Biochemist: Which surface of the target does this minibinder cover?

Structural biologist: A patch formed by helices and an adjoining loop on a winged helix-turn-helix transcriptional regulator from Coriobacteriia. All structures and outcomes here are computed predictions, with no assay behind them.

Biochemist: The target sequence is: MPDEELLYDLADLFKVFADTTRIKILYALMGHNRCVADIAEIVGATQSAVSHQLRTLKQARLVKFQRDGKNVIYSLSDSHVYTMLAQGMTHICE

The 93-residue binder starts as: SPAVAQIRELIEGIVNAIRQDAEDEIVEALVRMLLAYVKKTGEESAIDILREGLEQLNRPQRRRLLAAMRKFPQFDNPVVREMRALVRRKAAQ

Predicted complex (target, then binder):
Amino acid sequence: MPDEELLYDLADLFKVFADTTRIKILYALMGHNRCVADIAEIVGATQSAVSHQLRTLKQARLVKFQRDGKNVIYSLSDSHVYTMLAQGMTHICE
Amino acid sequence: SPAVAQIRELIEGIVNAIRQDAEDEIVEALVRMLLAYVKKTGEESAIDILREGLEQLNRPQRRRLLAAMRKFPQFDNPVVREMRALVRRKAAQ
Repeated sequence: MPDEELLYDLADLFKVFADTTRIKILYALMGHNRCVADIAEIVGATQSAVSHQLRTLKQARLVKFQRDGKNVIYSLSDSHVYTMLAQGMTHICE
Repeated sequence: SPAVAQIRELIEGIVNAIRQDAEDEIVEALVRMLLAYVKKTGEESAIDILREGLEQLNRPQRRRLLAAMRKFPQFDNPVVREMRALVRRKAAQ
């Protein structure tokens, strides 16, 4: 059995995924680098709502950003985020 | 259609990832999602969309896509089978 602190961290990670808006944002970034305005259009939400959720996702290390002039461009943090999303989607589509 | 739009986004994502020399794990995750989605939907337009995407890749990149597709033989139907054949042909060119 992993130590209790590690299991709490794992549970907290899954709580971040347990939100439809956050899942839509992550999905919009599958293979794409996008600014807040583009994400908001794809998700069908306000830029303010998307920015708030991106802050949560960044704190969970699921997304990262890079500045491109005045724009902040978001992407998925690493390959593990891609794998978790793909396996989850595959499981529900089977 | 929603299925066509989704397939286009997935294929564009794969092309982006391969052109940016992304890790195998990233390319494989995107390919897995594409094949599972096309198997579920049977959307035939996936063939033409994939053909367009392949024109943006060079031969080594097409071989990389082929290798990734081969990791998921469980996702198969007539459309996916044709997609595999298309990539195989374009990877040989």

Each mutant is built on, and compared with, the best design so far, the incumbent. What does p.Leu30Ile do in the binder's second helix?

Structural biologist: It is predicted to be harmless, but no improvement, so leucine stays. Isoleucine still rests against target Met30 and Tyr82 but loses Gly31. Hydrogen bonds gained elsewhere, to target His32 and Gln87, may compensate.

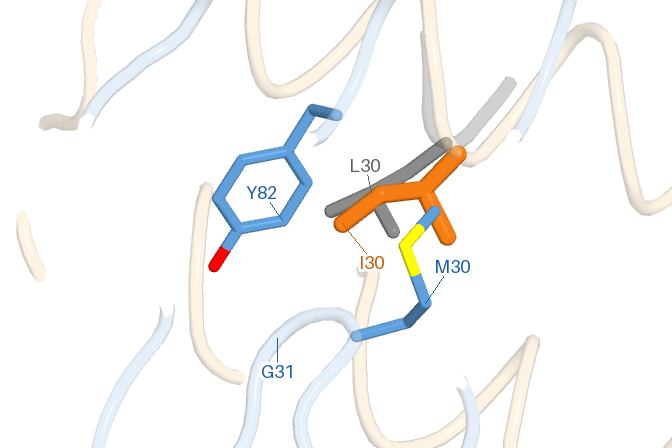
The change p.Leu30Ile beside target Met30, Gly31 and Tyr82, with the old side chain gray, the new one orange and target residues blue. These views use one predicted model apiece and draw its polar contacts as dashes; only those that persist from model to model count as bonds in the text.

Biochemist: And p.Arg32Gln, on the same helix?

Structural biologist: This mutant is predicted to bind better and becomes the incumbent. Arginine lies against target Ala86 and Thr90 and hydrogen-bonds to the latter; glutamine keeps only that bond. A shorter, neutral side chain may suit this uncharged patch.

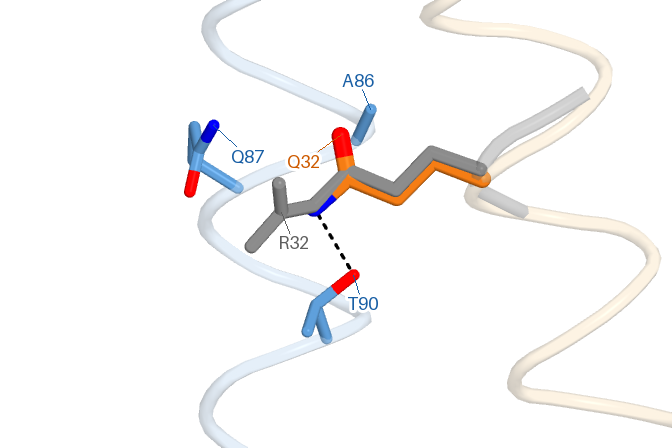
The change p.Arg32Gln near target Ala86, Gln87 and Thr90.

Biochemist: What about p.Glu9Leu, in the first helix?

Structural biologist: It is predicted to be helpful and is carried forward. Glutamate's salt bridge to target Arg34 and side-chain hydrogen bond to His32 disappear, while a backbone bond to His32 survives. Leucine nestles against target Tyr27 and His32, suggesting that this site prefers an uncharged occupant.

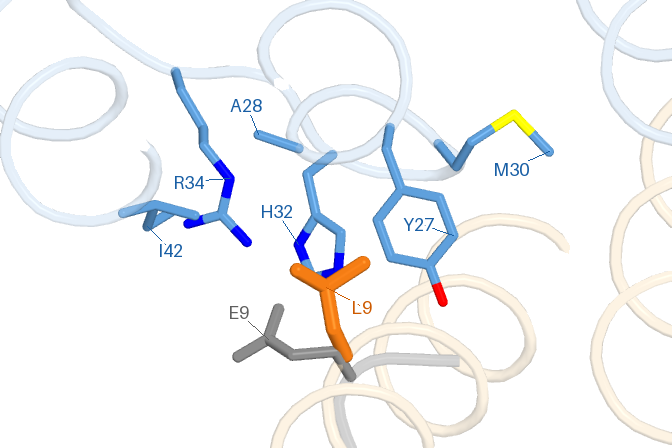
The change p.Glu9Leu among target Tyr27, His32 and Arg34.

Biochemist: How does p.Leu30Trp fare?

Structural biologist: It is predicted to bind far worse and is dropped. The binder cannot be placed reliably, so there are no new contacts to inspect. Presumably tryptophan is too large for leucine's space between target Met30, Gly31 and Tyr82.

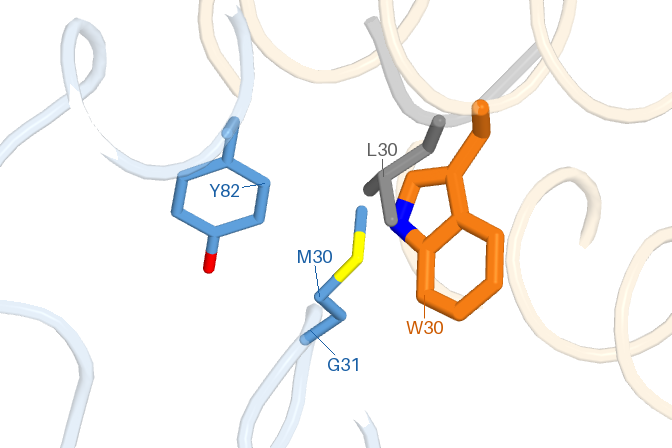
The change p.Leu30Trp with target Met30, Gly31 and Tyr82.

Biochemist: And p.Leu9Gln?

Structural biologist: Predicted binding is about the same, so the incumbent stands. Glutamine exchanges leucine's packing against target Tyr27 and His32 for a hydrogen bond to the Tyr27 backbone, and binder Gln6 loses its packing against that tyrosine. Gains and losses seem to cancel.

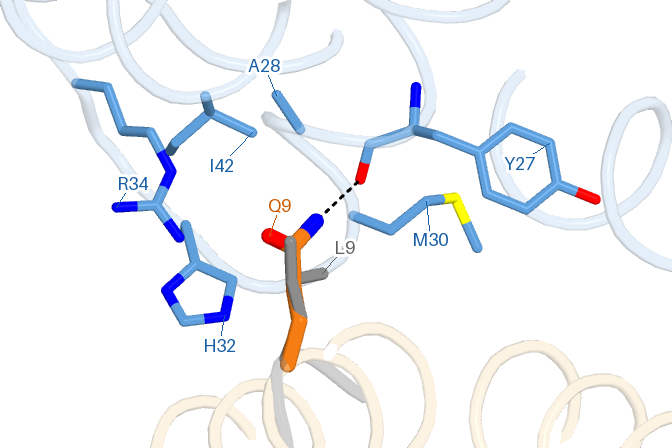
The change p.Leu9Gln among target Tyr27, His32 and Arg34.

Biochemist: What happens with p.Asn16Asp, further along the first helix?

Structural biologist: That is predicted to be very harmful, and asparagine stays. Its hydrogen bonds to target His32 and the Gly31 backbone vanish, with aspartate only grazing both residues. The two side chains have similar shapes, but a charged carboxylate cannot donate a hydrogen bond as an amide can, which probably explains the loss.

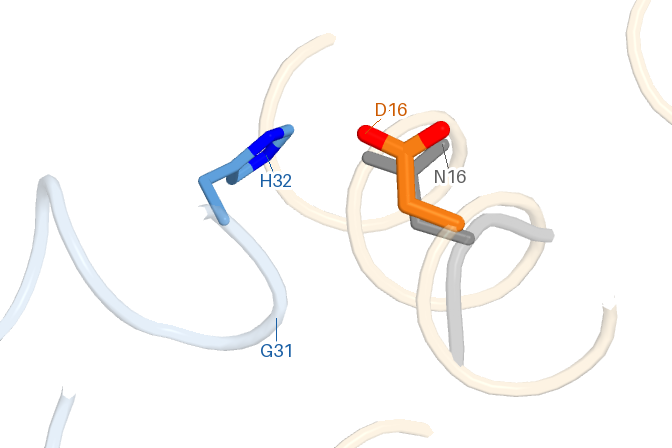
The change p.Asn16Asp beside target Gly31 and His32.

Biochemist: What of p.Gln6Met, near that helix's beginning?

Structural biologist: The mutant is predicted to bind worse and is set aside. Methionine leans on target Tyr27 as glutamine does, but binder Leu9 loses its packing with target His32, and binder Leu30 with target Gly31. The cost may therefore be indirect.

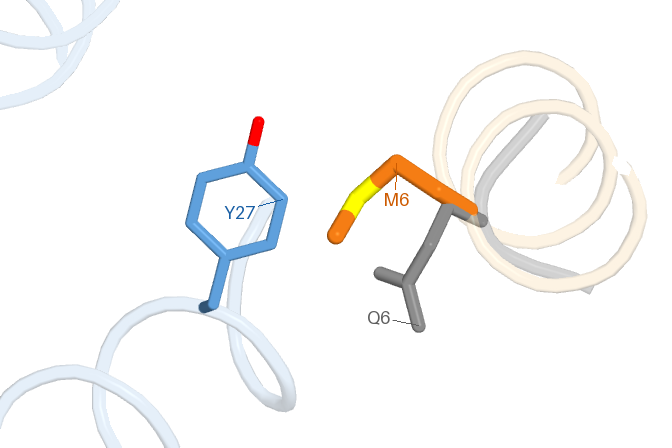
The change p.Gln6Met next to target Tyr27.

Biochemist: How about p.Leu9Asn?

Structural biologist: Better binding is predicted, making this the incumbent. Asparagine gives up leucine's packing but keeps the backbone bond to target His32, adding hydrogen bonds to target His32, Arg34 and the Tyr27 backbone. Since glutamine brings no gain, the shorter reach seems to matter as well as the amide.

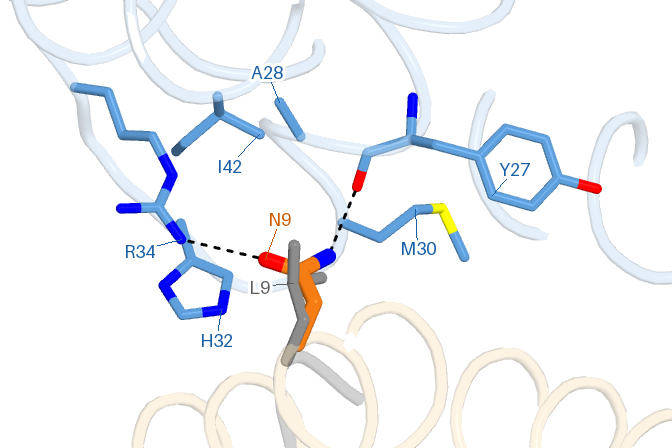
The change p.Leu9Asn among target Tyr27, His32 and Arg34.

Biochemist: And p.Gln6Phe?

Structural biologist: This change is predicted to be helpful and is kept. In the incumbent, glutamine only brushes target Tyr27, whereas phenylalanine settles against both Tyr27 and Met89. A broad, rigid ring may span them better than a flexible methionine, although the methionine mutant has a different neighbor at binder position 9.

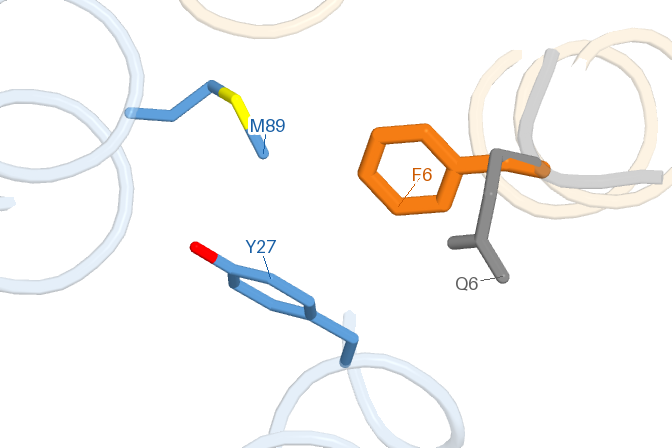
The change p.Gln6Phe with target Tyr27 and Met89.

Biochemist: Back on the second helix, what does p.Ala29Gly do?

Structural biologist: It is predicted to be harmful, so alanine remains. Alanine's methyl group sits against target Tyr82 and Thr83, while glycine makes only faint contact with target Ala86. Lost packing is the likely cause, and glycine also tends to destabilize helices.

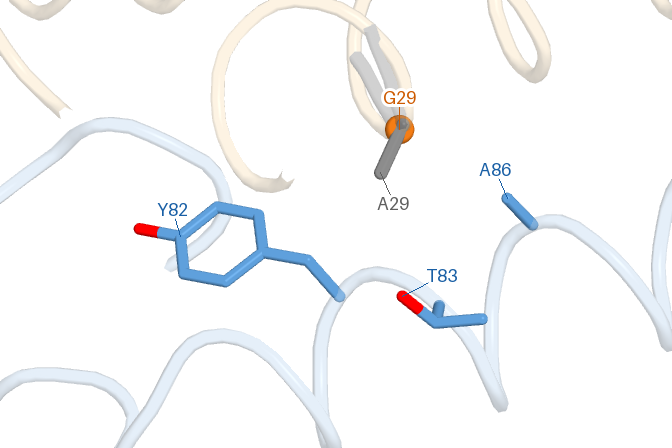
The change p.Ala29Gly near target Tyr82, Thr83 and Ala86.

Biochemist: And p.Glu25Val, a turn earlier?

Structural biologist: Harmless, by prediction, and the incumbent is unchanged. Glutamate hydrogen-bonds to target Ser79 and lies along Ser79 and Thr83; valine hardly reaches either. Those contacts apparently contribute little, perhaps because water serves the polar groups equally well.

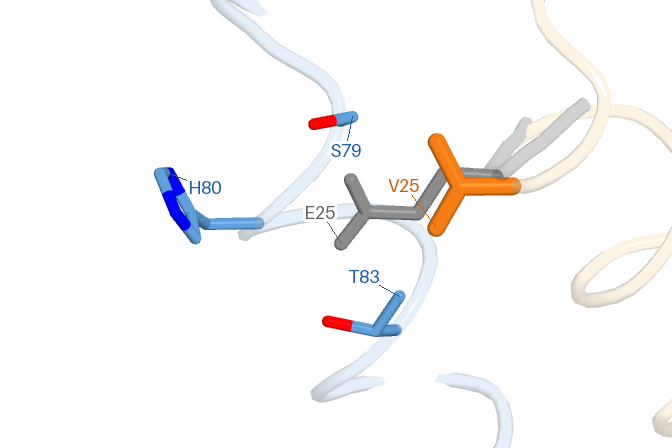
The change p.Glu25Val near target Ser79, His80 and Thr83.

Biochemist: What comes of p.Ala29Asp?

Structural biologist: It is predicted to bind worse and is not kept. Aspartate retains alanine's contacts, reaches target Ala86 and hydrogen-bonds to target Thr83. However, binder Glu25 and Leu30 lose some packing, and binder Gln32 switches its hydrogen bond from target Thr90 to Gln87. Crowding a charge into this space may cost more than the new bonds repay.

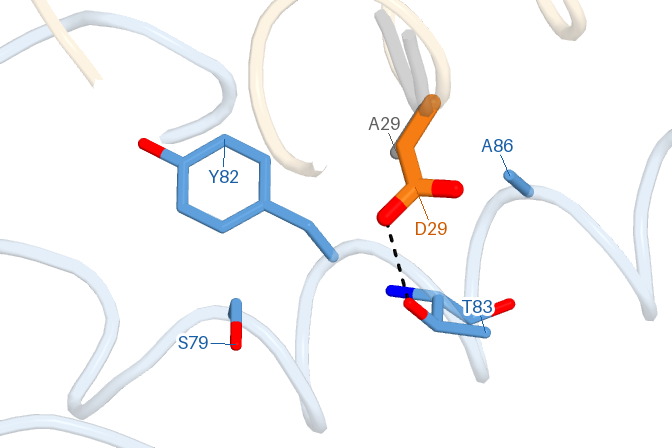
The change p.Ala29Asp beside target Tyr82, Thr83 and Ala86.

Biochemist: How does p.Asn9His compare?

Structural biologist: Far worse binding is predicted, so asparagine holds its place. Histidine preserves the backbone bonds with target Tyr27 and His32 and presses against Ala28 and His32, but loses asparagine's other hydrogen bonds to His32 and Arg34. Leucine and glutamine lack those too, so an awkward fit of the rigid ring may add to the penalty.

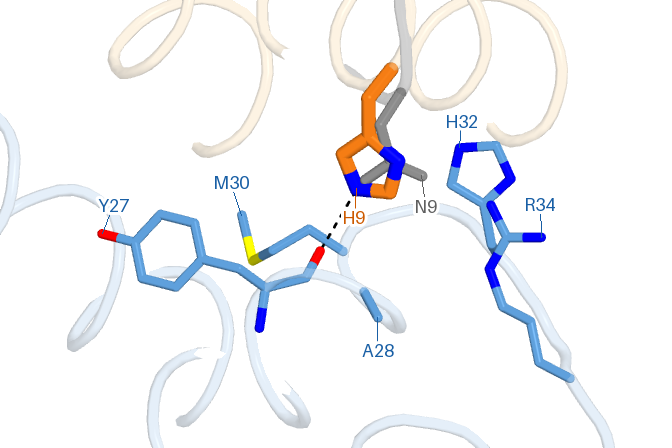
The change p.Asn9His among target Tyr27, Ala28, His32 and Arg34.

Biochemist: What about p.Lys40Leu, further down the second helix?

Structural biologist: It is predicted to be neutral, and lysine stays. Either side chain rests against target Cys93, suggesting that the charge matters little there.

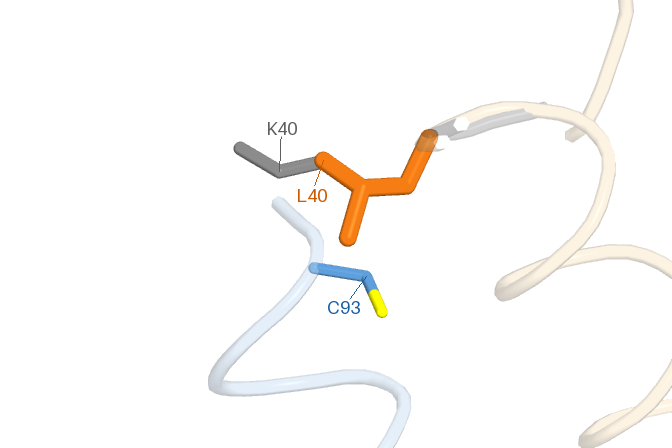
The change p.Lys40Leu next to target Cys93.

Biochemist: And p.Gln32Ser?

Structural biologist: The mutant is predicted to bind about as well as the incumbent, which keeps glutamine. Serine loses the hydrogen bond to target Thr90 and only skims Ala86 and Thr90. Glutamine's advantage over arginine thus probably comes from shedding bulk or charge.

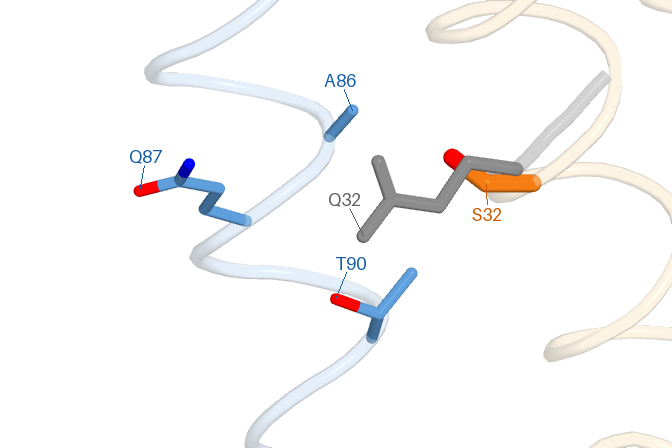
The change p.Gln32Ser near target Ala86, Gln87 and Thr90.

Biochemist: What does the adjacent p.Met33Thr do?

Structural biologist: It is predicted to be helpful, giving a new incumbent. Methionine touches target Tyr27, Met30, Leu85, Ala86 and Met89. Threonine retains just Met30 and Met89, while binder Leu10 now reaches target Met30. The smaller residue may let its neighbors settle, though the contacts alone do not explain the gain.

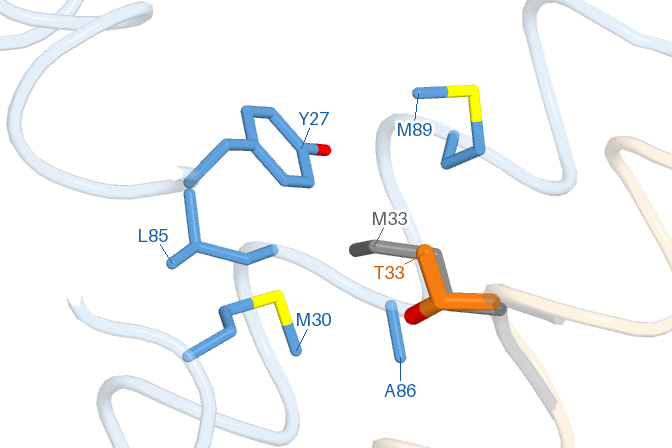
The change p.Met33Thr with target Tyr27, Met30, Leu85, Ala86 and Met89.

Biochemist: Which design ranks highest overall?

Structural biologist: The one carrying p.Gln6Phe, p.Glu9Asn, p.Arg32Gln and p.Met33Thr. It is predicted to bind far better than the start, with a confidently modelled interface.

Its sequence is: SPAVAFIRNLIEGIVNAIRQDAEDEIVEALVQTLLAYVKKTGEESAIDILREGLEQLNRPQRRRLLAAMRKFPQFDNPVVREMRALVRRKAAQ

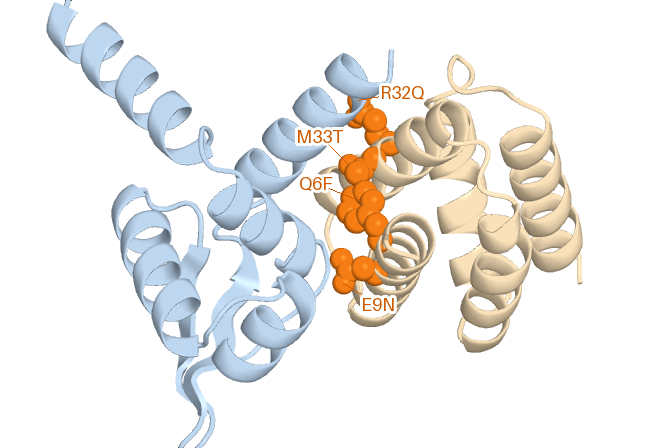
The final complex, with the target pale blue, the binder pale orange and side chains that differ from the start as orange spheres.

Biochemist: So what does this target want from a binder?

Structural biologist: On the binder's first helix, the predictions favor an aromatic ring at position 6 against target Tyr27 and Met89, and short, neutral amides at 9 and 16 to hydrogen-bond with the target loop carrying Gly31, His32 and Arg34. On the second helix, they favor alanine at 29 and leucine or isoleucine at 30, both against target Tyr82, then glutamine or serine at 32, and a compact threonine at 33 against target Met30 and Met89. Binder positions 25 and 40 look more forgiving.

They disfavor acidic side chains at binder positions 9, 16 and 29, histidine at 9, glycine at 29, tryptophan at 30, arginine at 32, and methionine at 6 or 33. Across this surface, suitable size and charge appear to matter more than simply adding contacts.